# Nanobody mutations against a Legionellaceae acyl carrier protein

The target is acyl carrier protein from Legionellaceae.

Target sequence: MKITDEELKKIISKLSGSKADDIQDDTALIEDLHLDSLKIVELLAILSEEYQLEVSEEDAMNFHTYKDLYDFTQA

Starting nanobody, numbered sequentially along its chain: EVQLLESGGGEVQPGGSLRLSCAASGFTLSTAFMSWYRQAPGKQREWVSTIYTSGPISYAESVKGRFTISRDNAKNTLYLQMSSLRAEDTAVYYCARLDVTLRPSGLEYKVVWGQGTLVTVKP

This is the structural model for those sequences.
Amino acid sequence: MKITDEELKKIISKLSGSKADDIQDDTALIEDLHLDSLKIVELLAILSEEYQLEVSEEDAMNFHTYKDLYDFTQA
Amino acid sequence: EVQLLESGGGEVQPGGSLRLSCAASGFTLSTAFMSWYRQAPGKQREWVSTIYTSGPISYAESVKGRFTISRDNAKNTLYLQMSSLRAEDTAVYYCARLDVTLRPSGLEYKVVWGQGTLVTVKP
């Protein structure tokens, strides 16, 4: 039941307004996609509710790029 | 005072459709995460769907493709369109506002509940 790369990029696209195809492993969540703290909480809530992924504040502090986040969802 | 008032429940045949409404007062609906939950007799309350402030929508696997959450910001009203209803969908359906905060231990939810509306899918 792990989220796929395609699914995660679609969620981030909706939150950020960026096209899913433009999101790459080194895409920075804040600097490139402009996700503010409220959108980060929204992202984490989606992952928790739909994918049953629990994310601590400490985990979230380590999500700098898309790849950081995607790798977390696969662990 | 924050209030949520559900309506639209009733009896329906298998395969039928219903639209539930949730009138919100005391806050602007689009500023909060809004959800539907349901509780069948003797079971725990279960998450059905959430619409998030930025527009993303999530559904429980059991209702994907059959239920649609939406909101009408002009009427400050949340909706749940249910189709292809089955006996296991019989429950009291609750509208909920979710106040979500990220804490060191994880996400903390504070929930404002409506009173619920009964949906009965006849055998």

Every structure and outcome here comes from computer prediction, and nothing has been measured in a laboratory.

## The CDR2 loop

Problem: The first step, P56Y, exchanges a proline in the binder's CDR2 for tyrosine. How does it compare with the starting design?

Solution: It ranks far lower, and the starting design remains the incumbent. Pro56 rests against the target's Lys14, Leu15 and Ile46, whereas the tyrosine variant cannot be placed reliably on the target. The mutation adds bulk and frees the backbone, but without a dependable structure neither change can be blamed.

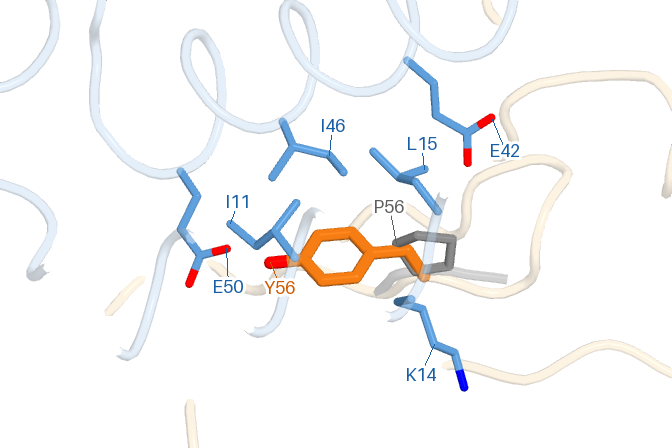
P56Y overlaid on the starting pose near target Lys14, Leu15 and Ile46, with the old side chain gray, the new one orange and target residues blue. Throughout, dashed lines are the polar contacts of just the one model drawn; only those that persist from model to model count as bonds in the text.

## The CDR3 loop and CDR1

Problem: What happens when Y109I replaces an aromatic side chain in the binder's CDR3 with a branched aliphatic one?

Solution: The mutation is expected to reduce affinity sharply and is dropped. Tyr109 only grazes the target's Ala45, Ser48 and Glu49, yet with isoleucine no trustworthy complex emerges. Such light contacts do not explain the loss, although the tyrosine may help to shape its own loop.

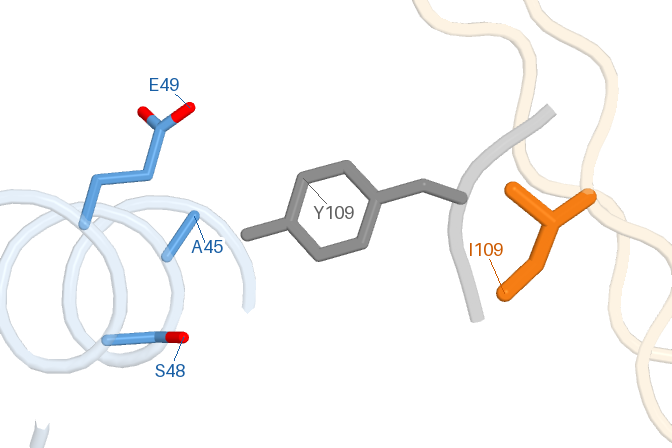
Y109I overlaid on the starting pose, beside target Ala45, Ser48 and Glu49.

Problem: G106M puts a long side chain where the binder's CDR3 has a glycine. How does the design fare?

Solution: It ranks much worse, so glycine stays. Gly106 lies at the fringe of the target's Val55 and Ser56, and the methionine variant has no clear binding arrangement. Glycine allows tight turns and takes up little room, and the loop may need either property here.

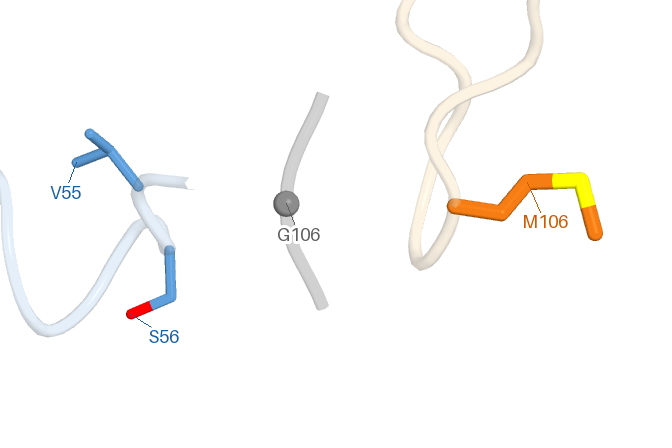
G106M superimposed on the starting pose, near target Val55 and Ser56.

Problem: What is the effect of R103N, which trades a long, positive side chain in CDR3 for a short, neutral amide?

Solution: Binding is predicted to diminish greatly, and the incumbent stands. The binder's Arg103 makes only glancing contact with the target's Glu57, and the variant's placement is uncertain. One possible reason is that a positive charge helps attract this acidic surface even without a salt bridge.

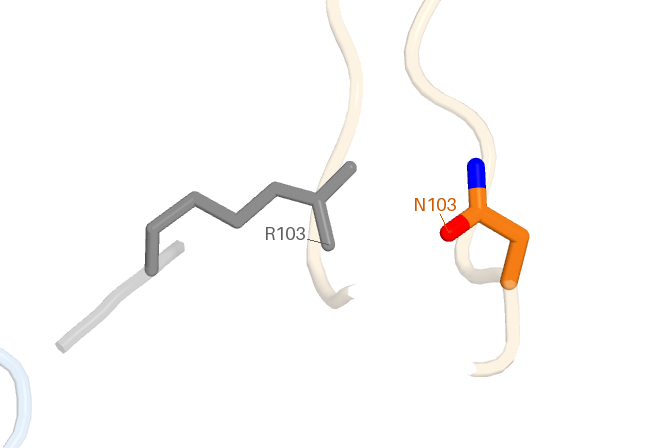
R103N overlaid on the starting pose, with no target residue near enough to be drawn.

Problem: L107M keeps a CDR3 side chain hydrophobic but removes its branch. Where does this variant rank?

Solution: Far lower than the incumbent, so it is set aside. The binder's Leu107 sits against Leu44 and Ala45, a nonpolar patch on a target helix. Methionine yields no reliable complex, perhaps because its more flexible chain fits that patch less snugly.

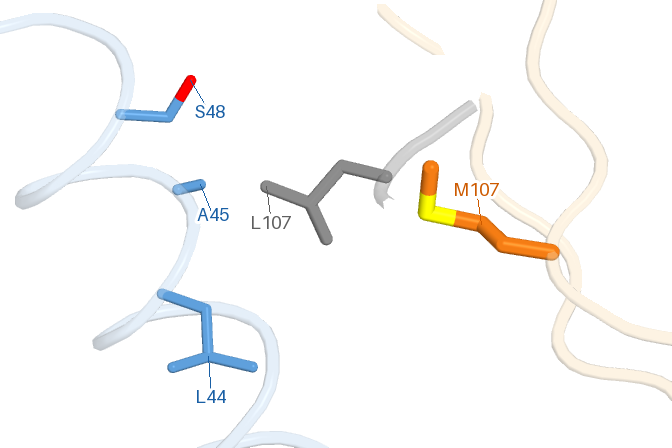
L107M laid over the starting pose, with target Leu44, Ala45 and Ser48.

Problem: Back at binder position 109, Y109F keeps the ring and removes only the hydroxyl. What follows?

Solution: This step ranks far worse, and tyrosine is retained. The faint contacts of Tyr109 with target Ala45, Ser48 and Glu49 give way to a complex too uncertain to interpret. A ring alone is evidently not enough in this design, but the contacts do not show why the hydroxyl should matter.

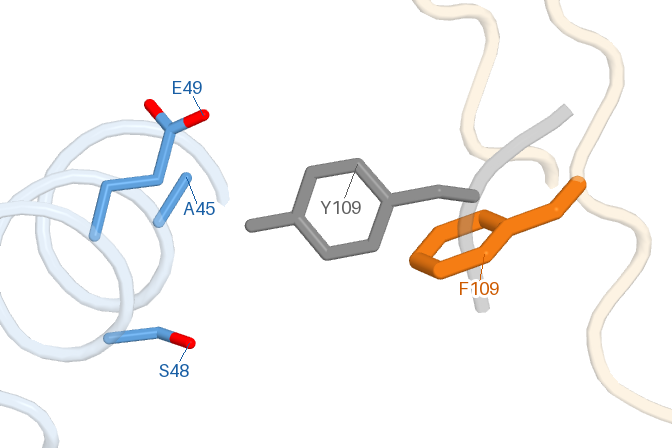
Y109F overlaid on the starting pose, next to target Ala45, Ser48 and Glu49.

Problem: How does the binder respond to L107I, which moves the branch of this CDR3 side chain closer to the backbone?

Solution: A large reduction in affinity is expected, so leucine stays. Its fit against the target's Leu44 and Ala45 has no dependable counterpart in the isoleucine variant. With two similarly sized hydrophobic replacements faring badly, the position appears to depend on leucine's particular shape.

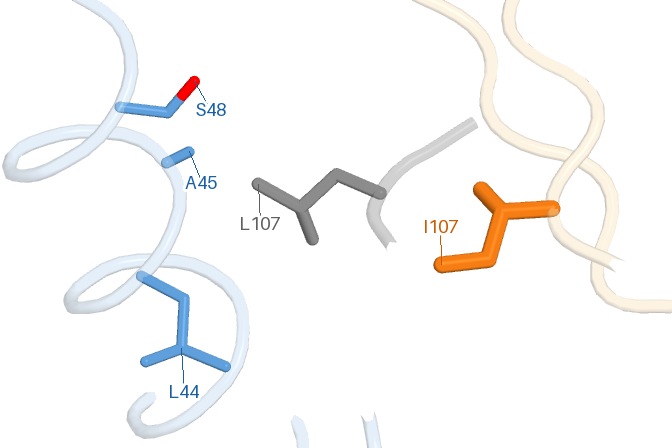
L107I superimposed on the starting pose, beside target Leu44, Ala45 and Ser48.

Problem: In the binder's CDR1, F33Y adds a hydroxyl to an aromatic ring. What does that do?

Solution: The variant ranks much lower and is not carried forward. Phe33 leans on the target's Glu42 and Ala45, but with tyrosine the prediction settles on no convincing arrangement. There are thus no new contacts from which to read a cause.

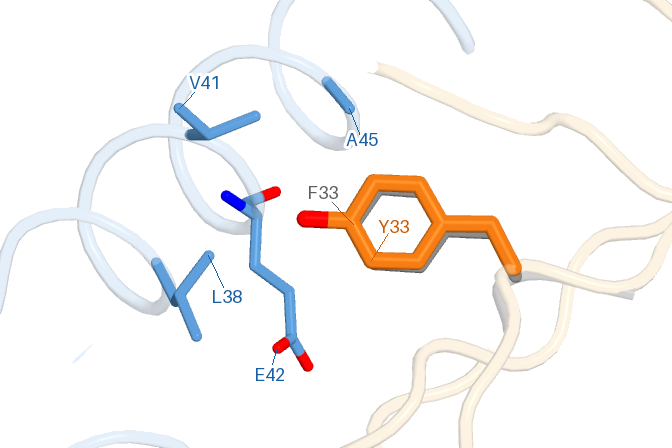
F33Y laid over the starting pose, with target Leu38, Val41, Glu42 and Ala45.

Problem: L98K swaps a hydrophobic residue near the start of CDR3 for a positively charged one. How does it compare?

Solution: It is predicted to boost binding greatly and becomes the incumbent. The binder's Leu98 hardly reaches the target's Glu49, whereas Lys98 forms a salt bridge with it. Leucine offers a carboxylate little, while lysine brings both reach and an opposite charge. Glu49 also takes hydrogen bonds from the binder's Thr50 and Tyr52, so the lysine probably reinforces an existing polar anchor.

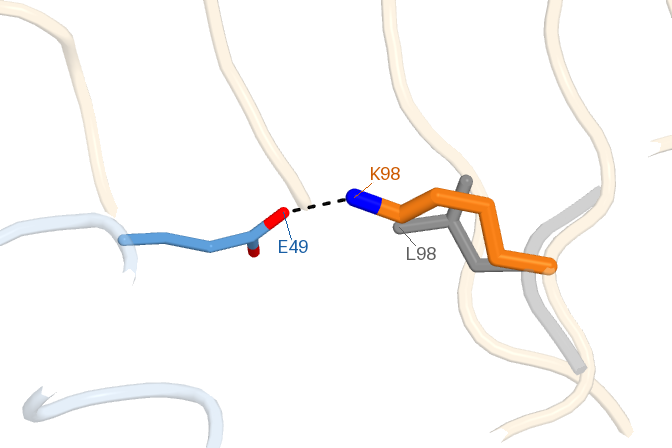
L98K shown with target Glu49.

## CDR2 and the middle of CDR3

Problem: With Lys98 now in the binder, what does P56Y do in CDR2?

Solution: It ranks higher, making L98K+P56Y the incumbent. In the preceding design, Pro56 contacts the target's Leu15 and Ile46. Tyr56 lies against Ile11, Lys14 and Ile46 and forms a hydrogen bond with Glu50, suiting a site where nonpolar surface borders an acid. The same mutation ranks far lower in the first step, which suggests that it pays off only once Lys98 steadies the interface.

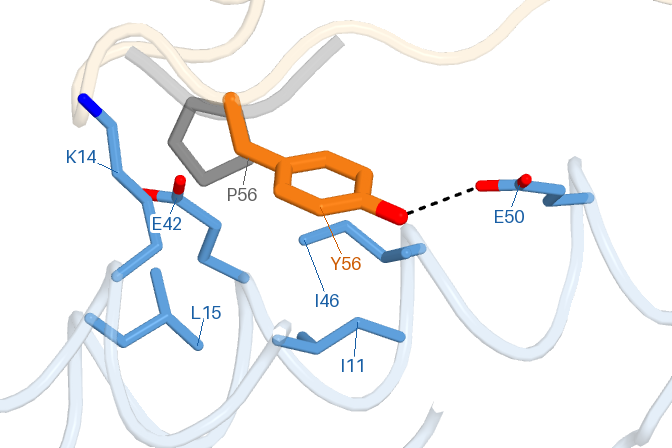
P56Y among target Ile11, Lys14, Leu15, Ile46 and Glu50.

Problem: Y52V replaces a CDR2 tyrosine with the much smaller valine. What is the result?

Solution: The design ranks far worse, and the mutation is discarded. The binder's Tyr52 covers target Glu42, Ala45 and Ile46 while hydrogen bonding to Glu49. Valine still meets Glu42 and Ile46 but loses Ala45 and the bond. The backbone hydrogen bond from binder Ser54 to Glu42 also disappears, as does the bond from binder Ser58 to target Glu50, so the tyrosine seems to position much of the loop.

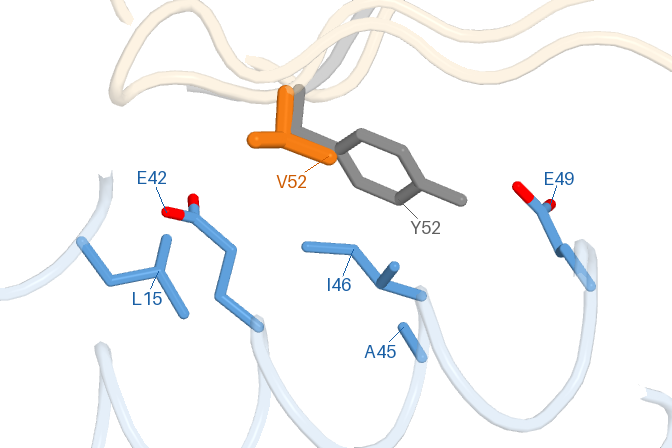
Y52V with target Glu42, Ala45, Ile46 and Glu49.

Problem: What comes of L102I, which exchanges a leucine in the binder's CDR3 for its isomer?

Solution: The ranking is about the same, and the incumbent keeps leucine. Leu102 nestles against the target's Leu44 and Glu57, while Ile102 meets Ser56 and Glu57. The new contact may compensate for the lost one, implying some freedom of shape here.

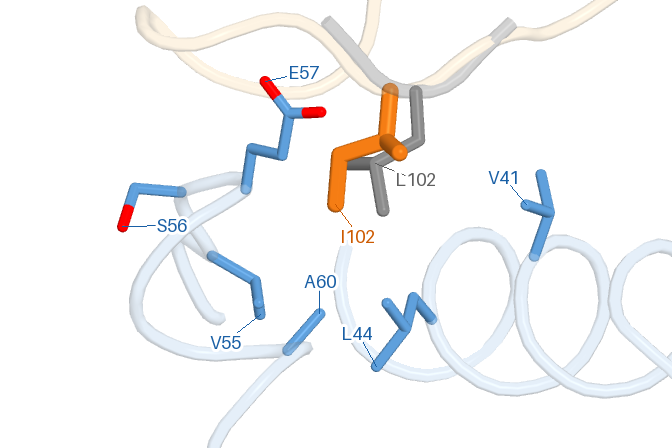
L102I near target Leu44, Ser56 and Glu57.

Problem: S58A removes the hydroxyl from a CDR2 serine. How is the design affected?

Solution: Predicted affinity is essentially unchanged, and the mutation is not adopted. The binder's Ser58 both touches the target's Glu50 and hydrogen bonds to it, whereas alanine keeps only the contact. The bond apparently adds little, perhaps because Glu50 has other partners in the incumbent's Tyr56 and Lys64.

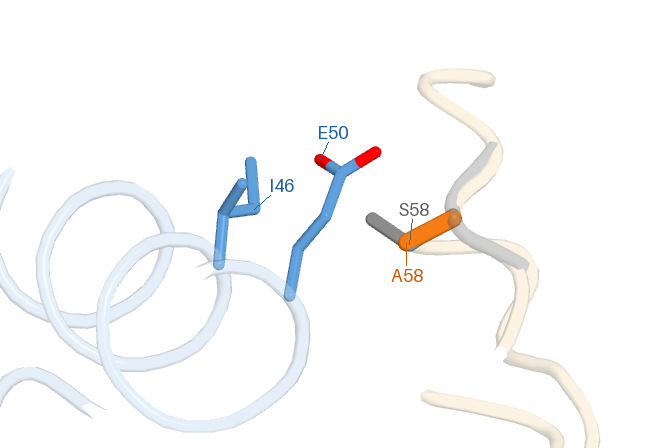
S58A beside target Ile46 and Glu50.

Problem: Where does the binder rank when S54D introduces a negative charge into CDR2?

Solution: It ranks lower, so serine remains. Ser54 hydrogen bonds to the target's Glu42 through both its backbone and its side chain. Asp54 gives up those bonds and gains a salt bridge with target Lys39, but it also places its charge close to Glu42. The lost bonds and the repulsion probably outweigh the new pairing.

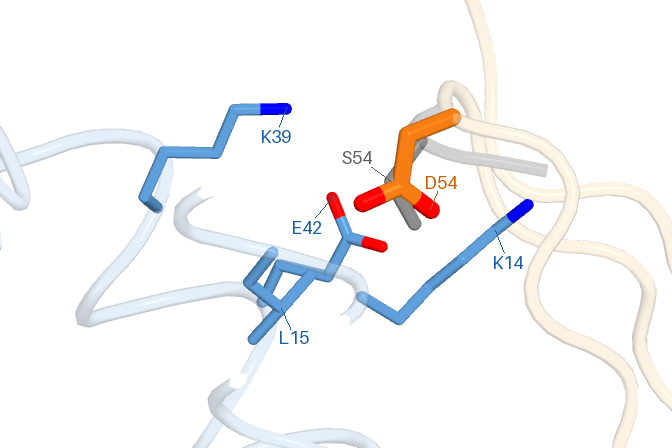
S54D with target Lys14, Leu15, Lys39 and Glu42.

Problem: S58G takes away the side chain at this CDR2 position altogether. What happens?

Solution: The variant ranks about level with the incumbent, which stays. In place of the serine's hydrogen bond and close contact, Gly58 only brushes the target's Glu50. Together with the alanine result, this suggests that the binder depends little on this side chain.

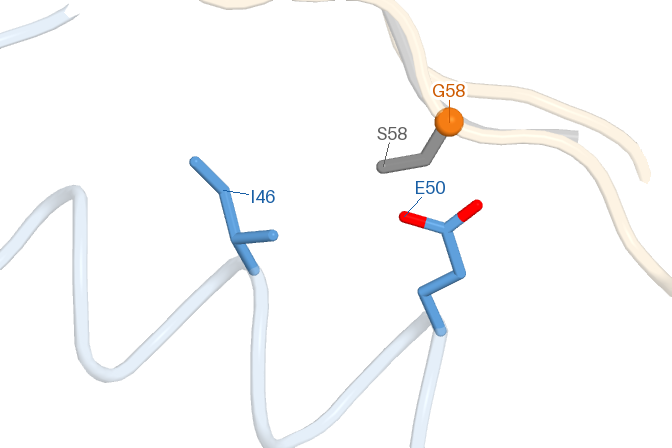
S58G near target Ile46 and Glu50.

## The aromatic residues of CDR1 and CDR2

Problem: How does F33Y in CDR1 fare in a binder that carries L98K+P56Y?

Solution: Little change in affinity is expected, and phenylalanine is kept. Like Phe33, Tyr33 rests on the target's Glu42 and Ala45, and it adds a hydrogen bond to the backbone of Glu42 for no evident gain. Since this mutation is very costly in the starting design, the incumbent's interface may be better able to absorb a small change.

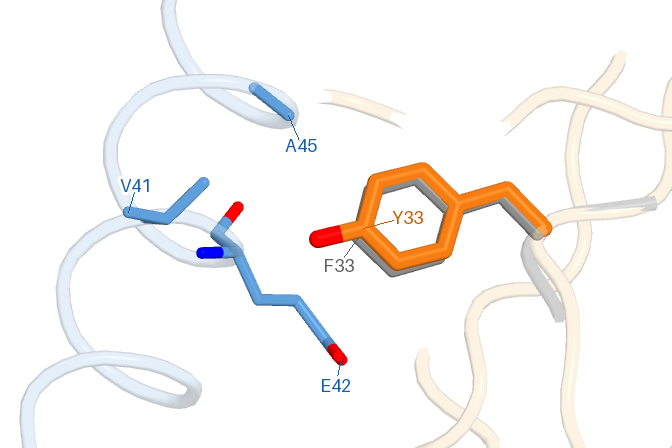
F33Y beside target Val41, Glu42 and Ala45.

Problem: Y56N puts a small amide in place of a ring in the binder's CDR2. How does it compare?

Solution: It ranks about equally, leaving the incumbent in place. Asn56 preserves the tyrosine's contacts with target Ile11, Lys14 and Ile46. It trades the hydrogen bond to Glu50 for bonds to Glu42 and the backbone of Ile11. With Lys98 present, the position seems to accept quite different side chains that combine surface contact with hydrogen bonding.

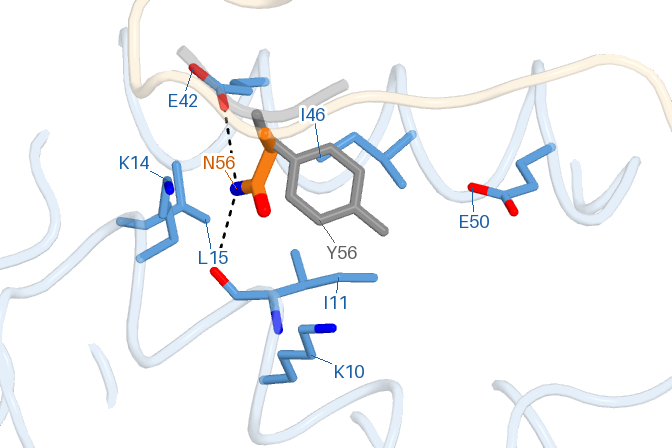
Y56N among target Ile11, Lys14, Glu42, Ile46 and Glu50.

## The interface as a whole

The best design overall carries L98K+P56Y. It ranks far higher than the start, and its interface is predicted with confidence.

Final sequence: EVQLLESGGGEVQPGGSLRLSCAASGFTLSTAFMSWYRQAPGKQREWVSTIYTSGYISYAESVKGRFTISRDNAKNTLYLQMSSLRAEDTAVYYCARKDVTLRPSGLEYKVVWGQGTLVTVKP

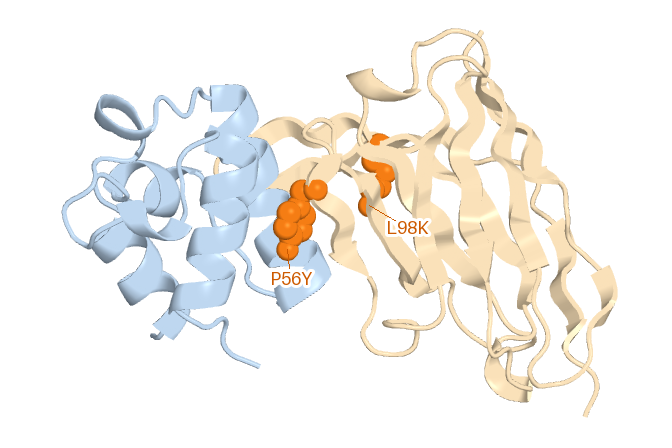
The whole final complex, with the target pale blue, the binder pale orange and the side chains changed by L98K+P56Y as orange spheres.

The predictions favor a binder that meets the target's helical glutamates, Glu42, Glu49 and Glu50, with positive charges and hydrogen bond donors. The clearest preferences are lysine at binder position 98 and tyrosine at 52, both engaging Glu49, along with a neutral donor such as serine at 54, facing Glu42. Once Lys98 is present, tyrosine or asparagine serves at 56, and phenylalanine or tyrosine at 33. The binder's Trp47, Thr50, Thr53, Lys64 and Val100 also make modelled contacts, though no step tests them.

In CDR3, the predictions favor leucine at 107 against the target's Leu44 and Ala45, while position 102 accepts leucine or isoleucine. They also favor keeping the binder's Arg103, Gly106 and Tyr109 despite their light contacts, although these and Leu107 are varied only in the starting design. Position 58 in CDR2 tolerates serine, alanine or glycine. The changes to avoid are an acid next to the target's Glu42, a small aliphatic residue in place of the binder's Tyr52, and a nonpolar side chain at 98, where lysine can pair with Glu49.